# Nanobody design against a bacterial KTSC domain-containing protein

Target sequence: MSERVRVQSSNLDWVEYDSETEQLTIGFKDASVYRYDHVPAAIYDGLLRAASHGGYFSSHIKTVYHFAKVR

Starting nanobody, numbered sequentially along the chain: EVQLVESGGGLVQPGGSLRLSCAASGFTFSDYDMSWVRQAPGKGLEWVSYITSIDGFTNYADSVKGRFTISRDNSKNTLYLQMNSLRAEDTASYYCARDTDKPHDYDVWGQGTLVTVSS

All structures and binding outcomes described here are computed predictions, not measurements.

Round 1. The swap is P103D, in the binder's CDR3, where the proline lies against the target's Tyr34 and Phe67. It ranks far worse than the starting design. The variant has no reliably predicted pose, so we can only guess that, in this background, the loop depends on the proline's stiffness or its aromatic contacts.

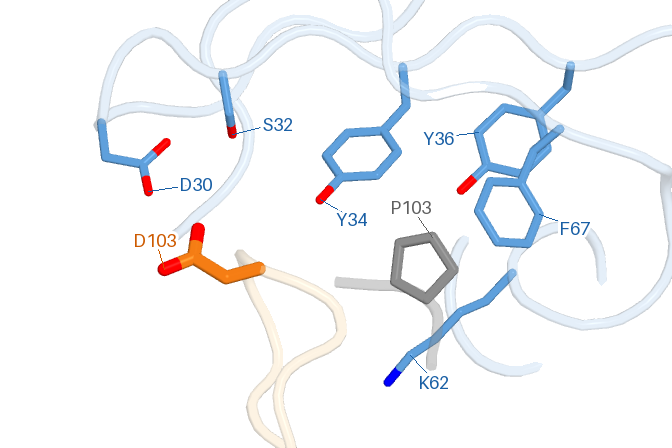
P103D laid onto the earlier pose near target Tyr34, Tyr36, Lys62 and Phe67, with the old side chain gray, the new one orange and target residues blue. Dashes in these pictures mark polar contacts in a single prediction; some don't hold up in repeat predictions, and the text doesn't count them.

Round 2. D33Q replaces a CDR1 aspartate that hydrogen-bonds to the target's Ser58 and forms a salt bridge with its Lys62. The ranking is far worse, and the complex cannot be modelled with confidence. Glutamine is longer and neutral, so losing the charge pair is a likely cause.

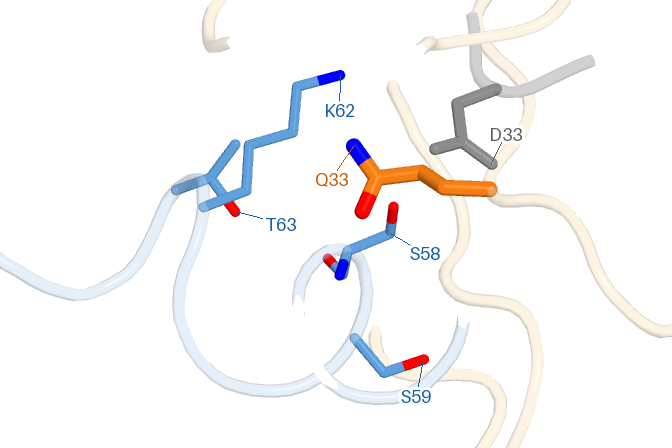
D33Q, with target Ser58, Ser59, Lys62 and Thr63.

Round 3. P103I puts isoleucine in place of the proline that touches target Tyr34 and Phe67. This too ranks far worse, with no trustworthy binding mode. A hydrophobic side chain alone apparently cannot stand in for proline here, and the starting design stays.

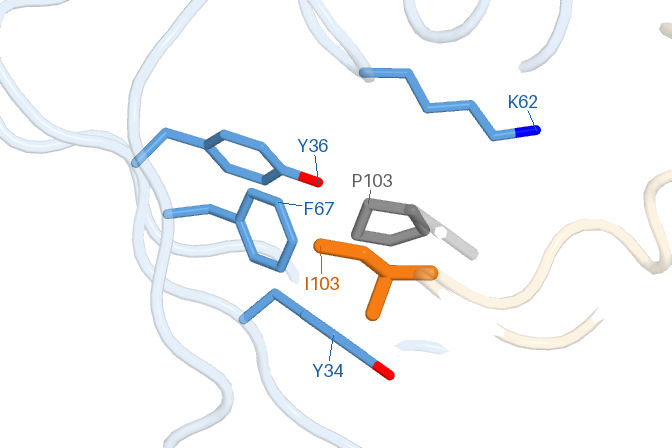
P103I laid onto the earlier pose, with target Tyr34, Tyr36, Lys62 and Phe67.

Round 4. In CDR2, T52N changes a threonine that rests on the target's Ser58. It ranks better and becomes the best design so far. Asn52 hydrogen-bonds to both Ser58 and Ser59, and a compact amide probably suits this pair of hydroxyls on the target helix. Elsewhere, the binder's Pro103 now touches target Tyr36, while its Asp33 gives up the bond to Ser58.

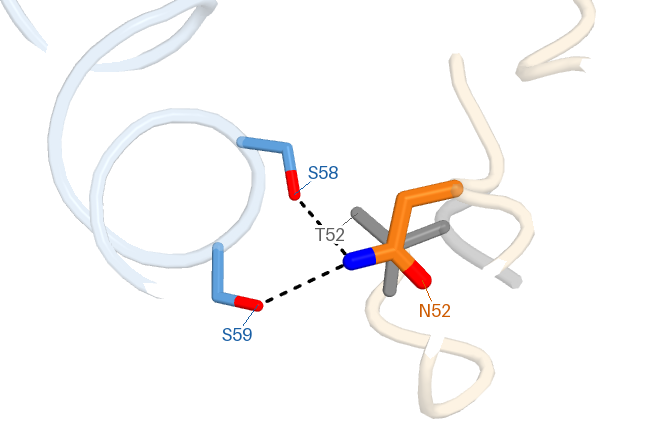
T52N, with target Ser58 and Ser59.

Round 5. I54Y, also in CDR2, replaces an isoleucine in contact with the target's Gly55. The variant ranks far better, and the swap is kept alongside T52N. Tyr54 covers target Ser52 as well as Gly55. Glycine leaves the helix backbone exposed, which plausibly gives a flat ring a good surface to lie on. The gain comes despite lost contacts at the binder's Trp47, Asp99 and Pro103.

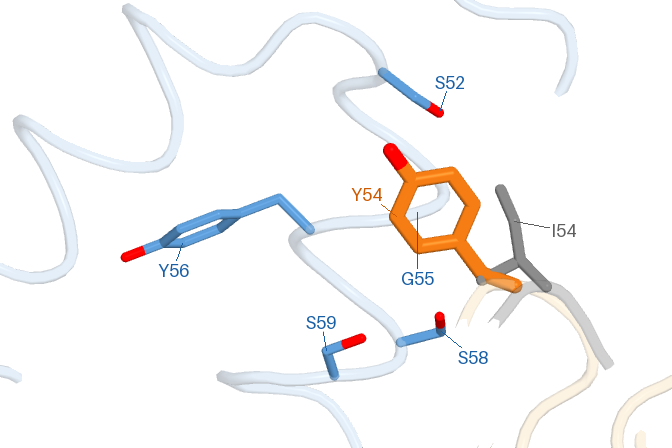
I54Y, with target Ser52, Gly55, Tyr56, Ser58 and Ser59.

Round 6. The binder's Phe57, in CDR2, sits against target Ser59 and Val64, and F57S shrinks it to serine. The result ranks far worse than the best design so far. Ser57 only grazes Ser59 and misses Val64, and the binder's Asn52 loses its hydrogen bond to Ser59. The phenyl ring seems to provide a fit that serine cannot.

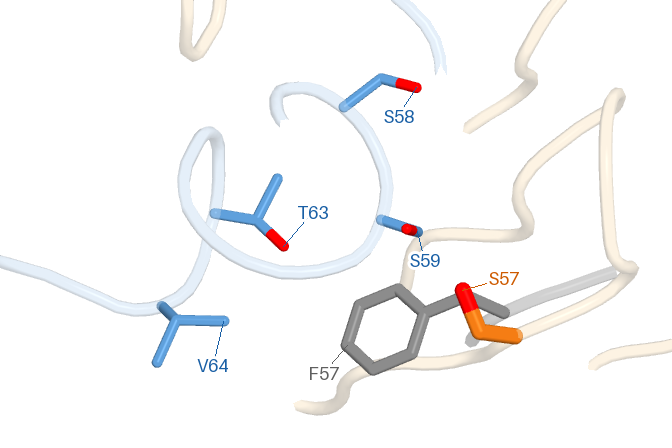
F57S, with target Ser58, Ser59, Thr63 and Val64.

Round 7. F57R trades the same ring, over target Ser59 and Val64, for a long, charged side chain. Again the design ranks far worse. Arg57 hydrogen-bonds to the backbone of Ser59 and lies along Ser59 and His60, but leaves Val64. The new bond evidently does not make up for the phenylalanine's nonpolar fit.

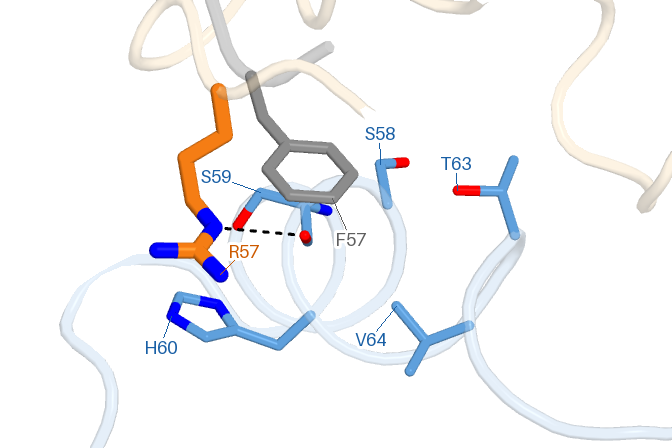
F57R, with target Ser59, His60 and Val64.

Round 8. D33Y replaces the CDR1 aspartate, whose remaining contact is the salt bridge to target Lys62. It ranks worse. Tyr33 leans on target Ser58 instead, and the binder's Asp99 picks up a salt bridge to Lys62. That may soften the loss, but along with D33Q it suggests that position 33 is best left acidic.

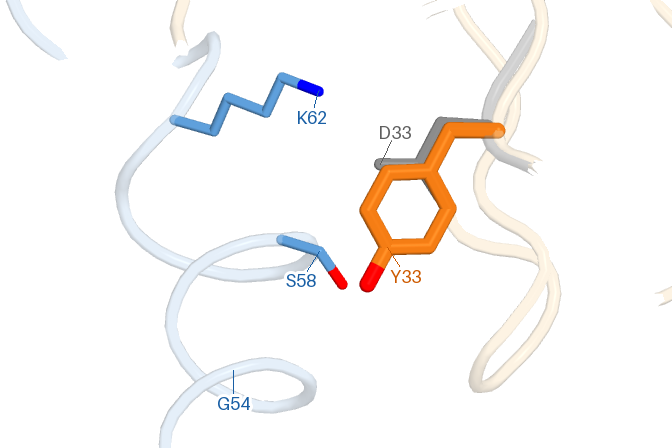
D33Y, with target Gly54, Ser58 and Lys62.

Round 9. With N52Y, the CDR2 asparagine bonded to target Ser58 and Ser59 becomes a tyrosine. The design drops to a far worse rank. Tyr52 contacts Gly55 and Ser58 but makes neither hydrogen bond. The binder's Tyr54 also comes off target Ser52 and Gly55, and its Tyr50 loses a bond to the Ser58 backbone, so the large ring probably crowds its neighbours.

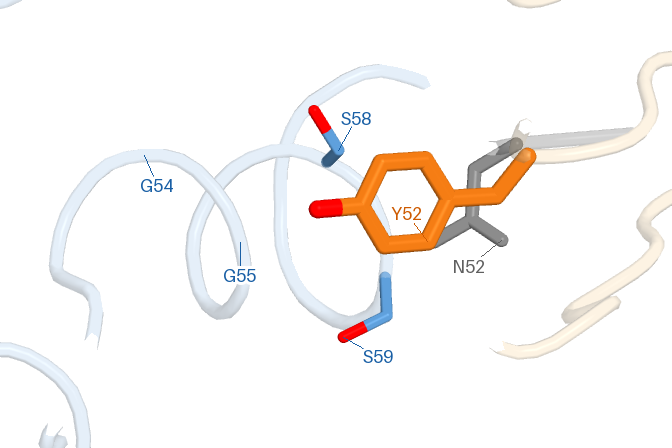
N52Y, with target Gly55, Ser58 and Ser59.

Round 10. N59D alters a CDR2 asparagine that hydrogen-bonds to both the side chain and the backbone of target Thr63. The ranking is essentially unchanged, and the swap is not carried forward. Asp59 keeps the side-chain bond and stays against Thr63 but loses the backbone bond. Small gains, from binder Trp47 on Thr63 and Pro103 on target Tyr36, may offset this.

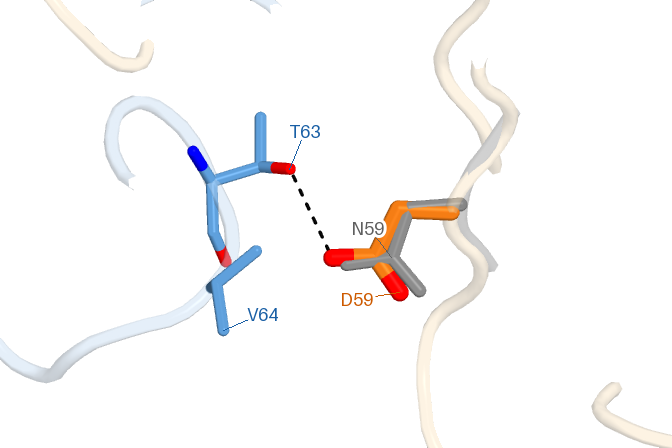
N59D, with target Thr63 and Val64.

Round 11. P103D is now made in the design carrying T52N and I54Y, where the proline touches target Tyr34, Lys62 and Phe67. This time it ranks better and joins the best design so far. Asp103 hydrogen-bonds to Tyr36 and the backbone of Thr63, and sits against Tyr36, Lys62 and Phe67. The binder's Asn52 also gains a bond to the Ser58 backbone. The same swap ranked far worse in round 1, so its value depends on the background. Perhaps the revised CDR2 holds the binder well enough for CDR3 to exchange rigidity for polar contacts.

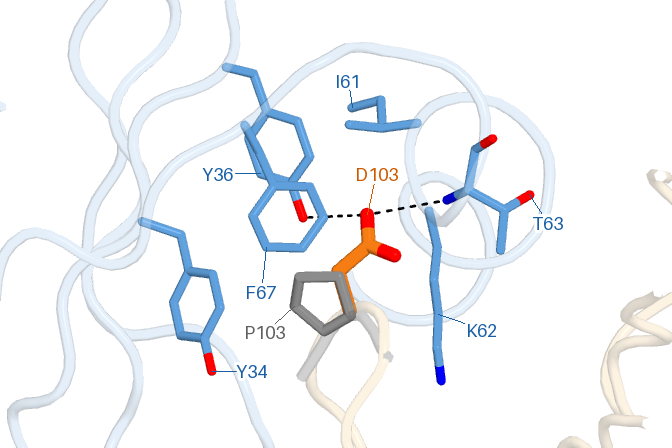
P103D, with target Tyr34, Tyr36, Lys62, Thr63 and Phe67.

Round 12. K102M removes the charge from a CDR3 lysine that lies across target Phe28 and Tyr34 and pairs with Asp30. The variant ranks far worse. Met102 touches Asn11 and Phe28, the salt bridge is gone, and the binder's Asp103 ends up near the like-charged Asp30. The binder's Tyr50 and Asn52 also lose their bonds to the Ser58 backbone. Lysine probably works because its carbon chain suits the rings while its tip balances the acid.

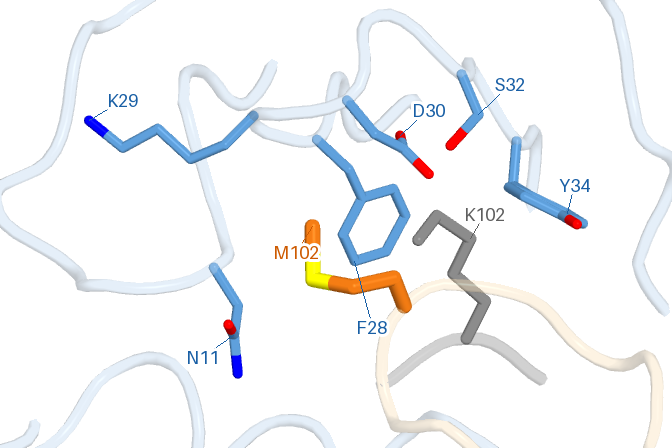
K102M, with target Asn11, Phe28, Asp30 and Tyr34.

Round 13. Next door in CDR3, D101L replaces an aspartate that touches only the target's Asn11. It ranks worse. Yet Leu101 reaches target Asn11, Leu12, Phe28, Gly54 and Phe57, and its backbone hydrogen-bonds to Lys62. These added contacts do not explain the decline.

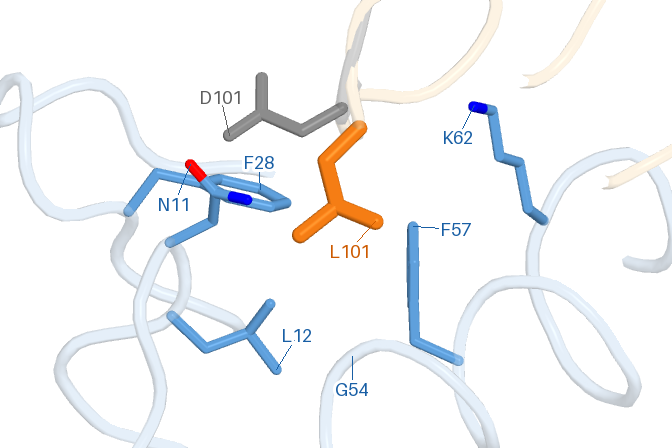
D101L, with target Asn11, Leu12, Phe28, Gly54, Phe57 and Lys62.

Round 14. Y54M exchanges the CDR2 ring lying on target Ser52 and Gly55 for a flexible chain. A far worse ranking follows, and the predicted pose is too uncertain to read. Since tyrosine outranks both isoleucine and methionine, this patch likely favors a flat aromatic over hydrophobic bulk in general.

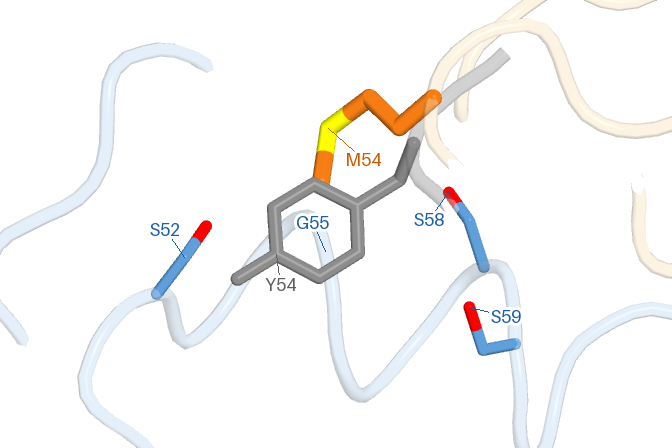
Y54M, with target Ser52, Gly55, Ser58 and Ser59.

Round 15. F57W enlarges the binder's ring that rests on target Ser59 and Val64. The swap ranks far worse. Trp57 keeps both contacts and adds a hydrogen bond to the Ser59 backbone, while the binder's Asp99 stops packing against target Lys62. That hardly accounts for so large a drop, though the site may be selective for ring size and shape.

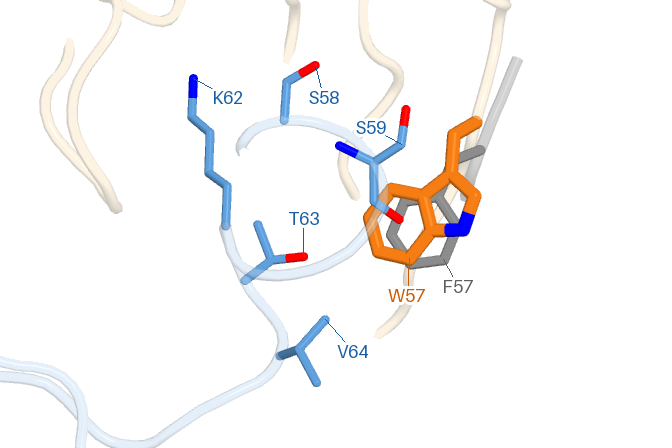
F57W, with target Ser59, Lys62, Thr63 and Val64.

Round 16. F57P places proline where the binder's phenylalanine meets target Ser59 and Val64. It ranks far worse, and no dependable pose emerges. Proline lacks the phenyl ring's reach and may also distort the CDR2 backbone, so Phe57 stays.

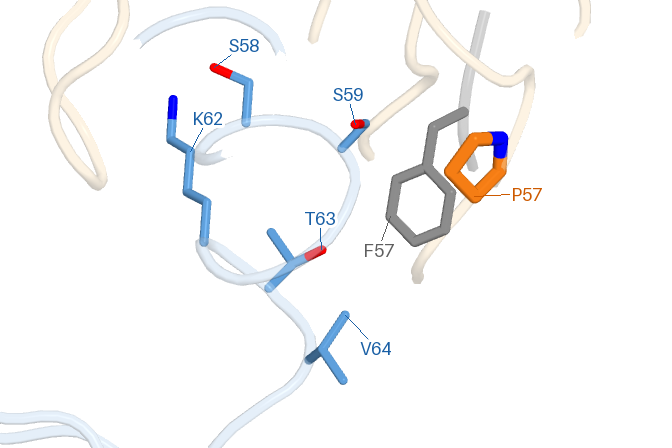
F57P, with target Ser58, Ser59, Thr63 and Val64.

The best design overall comes from round 11 and carries T52N, I54Y and P103D. It ranks far better than the start, and its interface is predicted with confidence.

Final sequence: EVQLVESGGGLVQPGGSLRLSCAASGFTFSDYDMSWVRQAPGKGLEWVSYINSYDGFTNYADSVKGRFTISRDNSKNTLYLQMNSLRAEDTASYYCARDTDKDHDYDVWGQGTLVTVSS

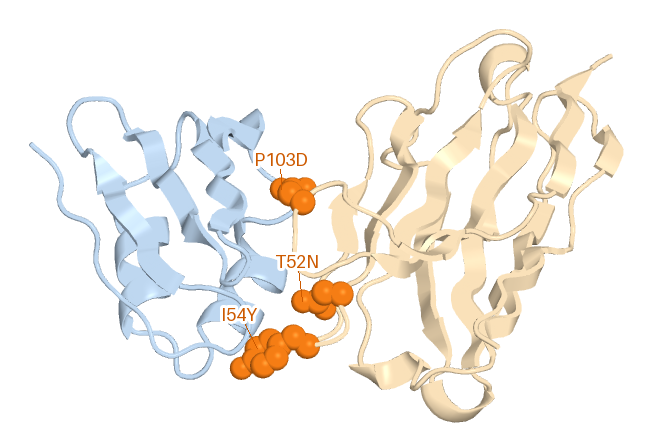
The final complex, with the target pale blue, the binder pale orange and the side chains that differ from the start as orange spheres.

Along the target's helix, the predictions favor a CDR2 with a flat aromatic at 54 over Ser52 and Gly55, and a compact amide at 52 bonded to Ser58 and Ser59. Phenylalanine at 57, against Ser59 and Val64, outranks every replacement tried. Position 59 accepts asparagine or aspartate beside target Thr63. The binder's Trp47, Tyr50, Asp55, Thr100 and His104 also contribute contacts, but are untested.

Elsewhere, the favored pattern is largely one of matched charges. The binder's Asp33 and Asp99 pair with target Lys62, and its Lys102 crosses target Phe28 and Tyr34 to reach Asp30. Aspartate at 103, bonded to target Tyr36 and the Thr63 backbone, is favored only in the design that already has both CDR2 swaps. The predictions argue against neutralizing binder positions 33 or 102, putting a bulky ring at 52, or using methionine at 54, leucine at 101 or isoleucine at 103. As Trp57 and Leu101 show, extra contacts alone need not improve predicted binding.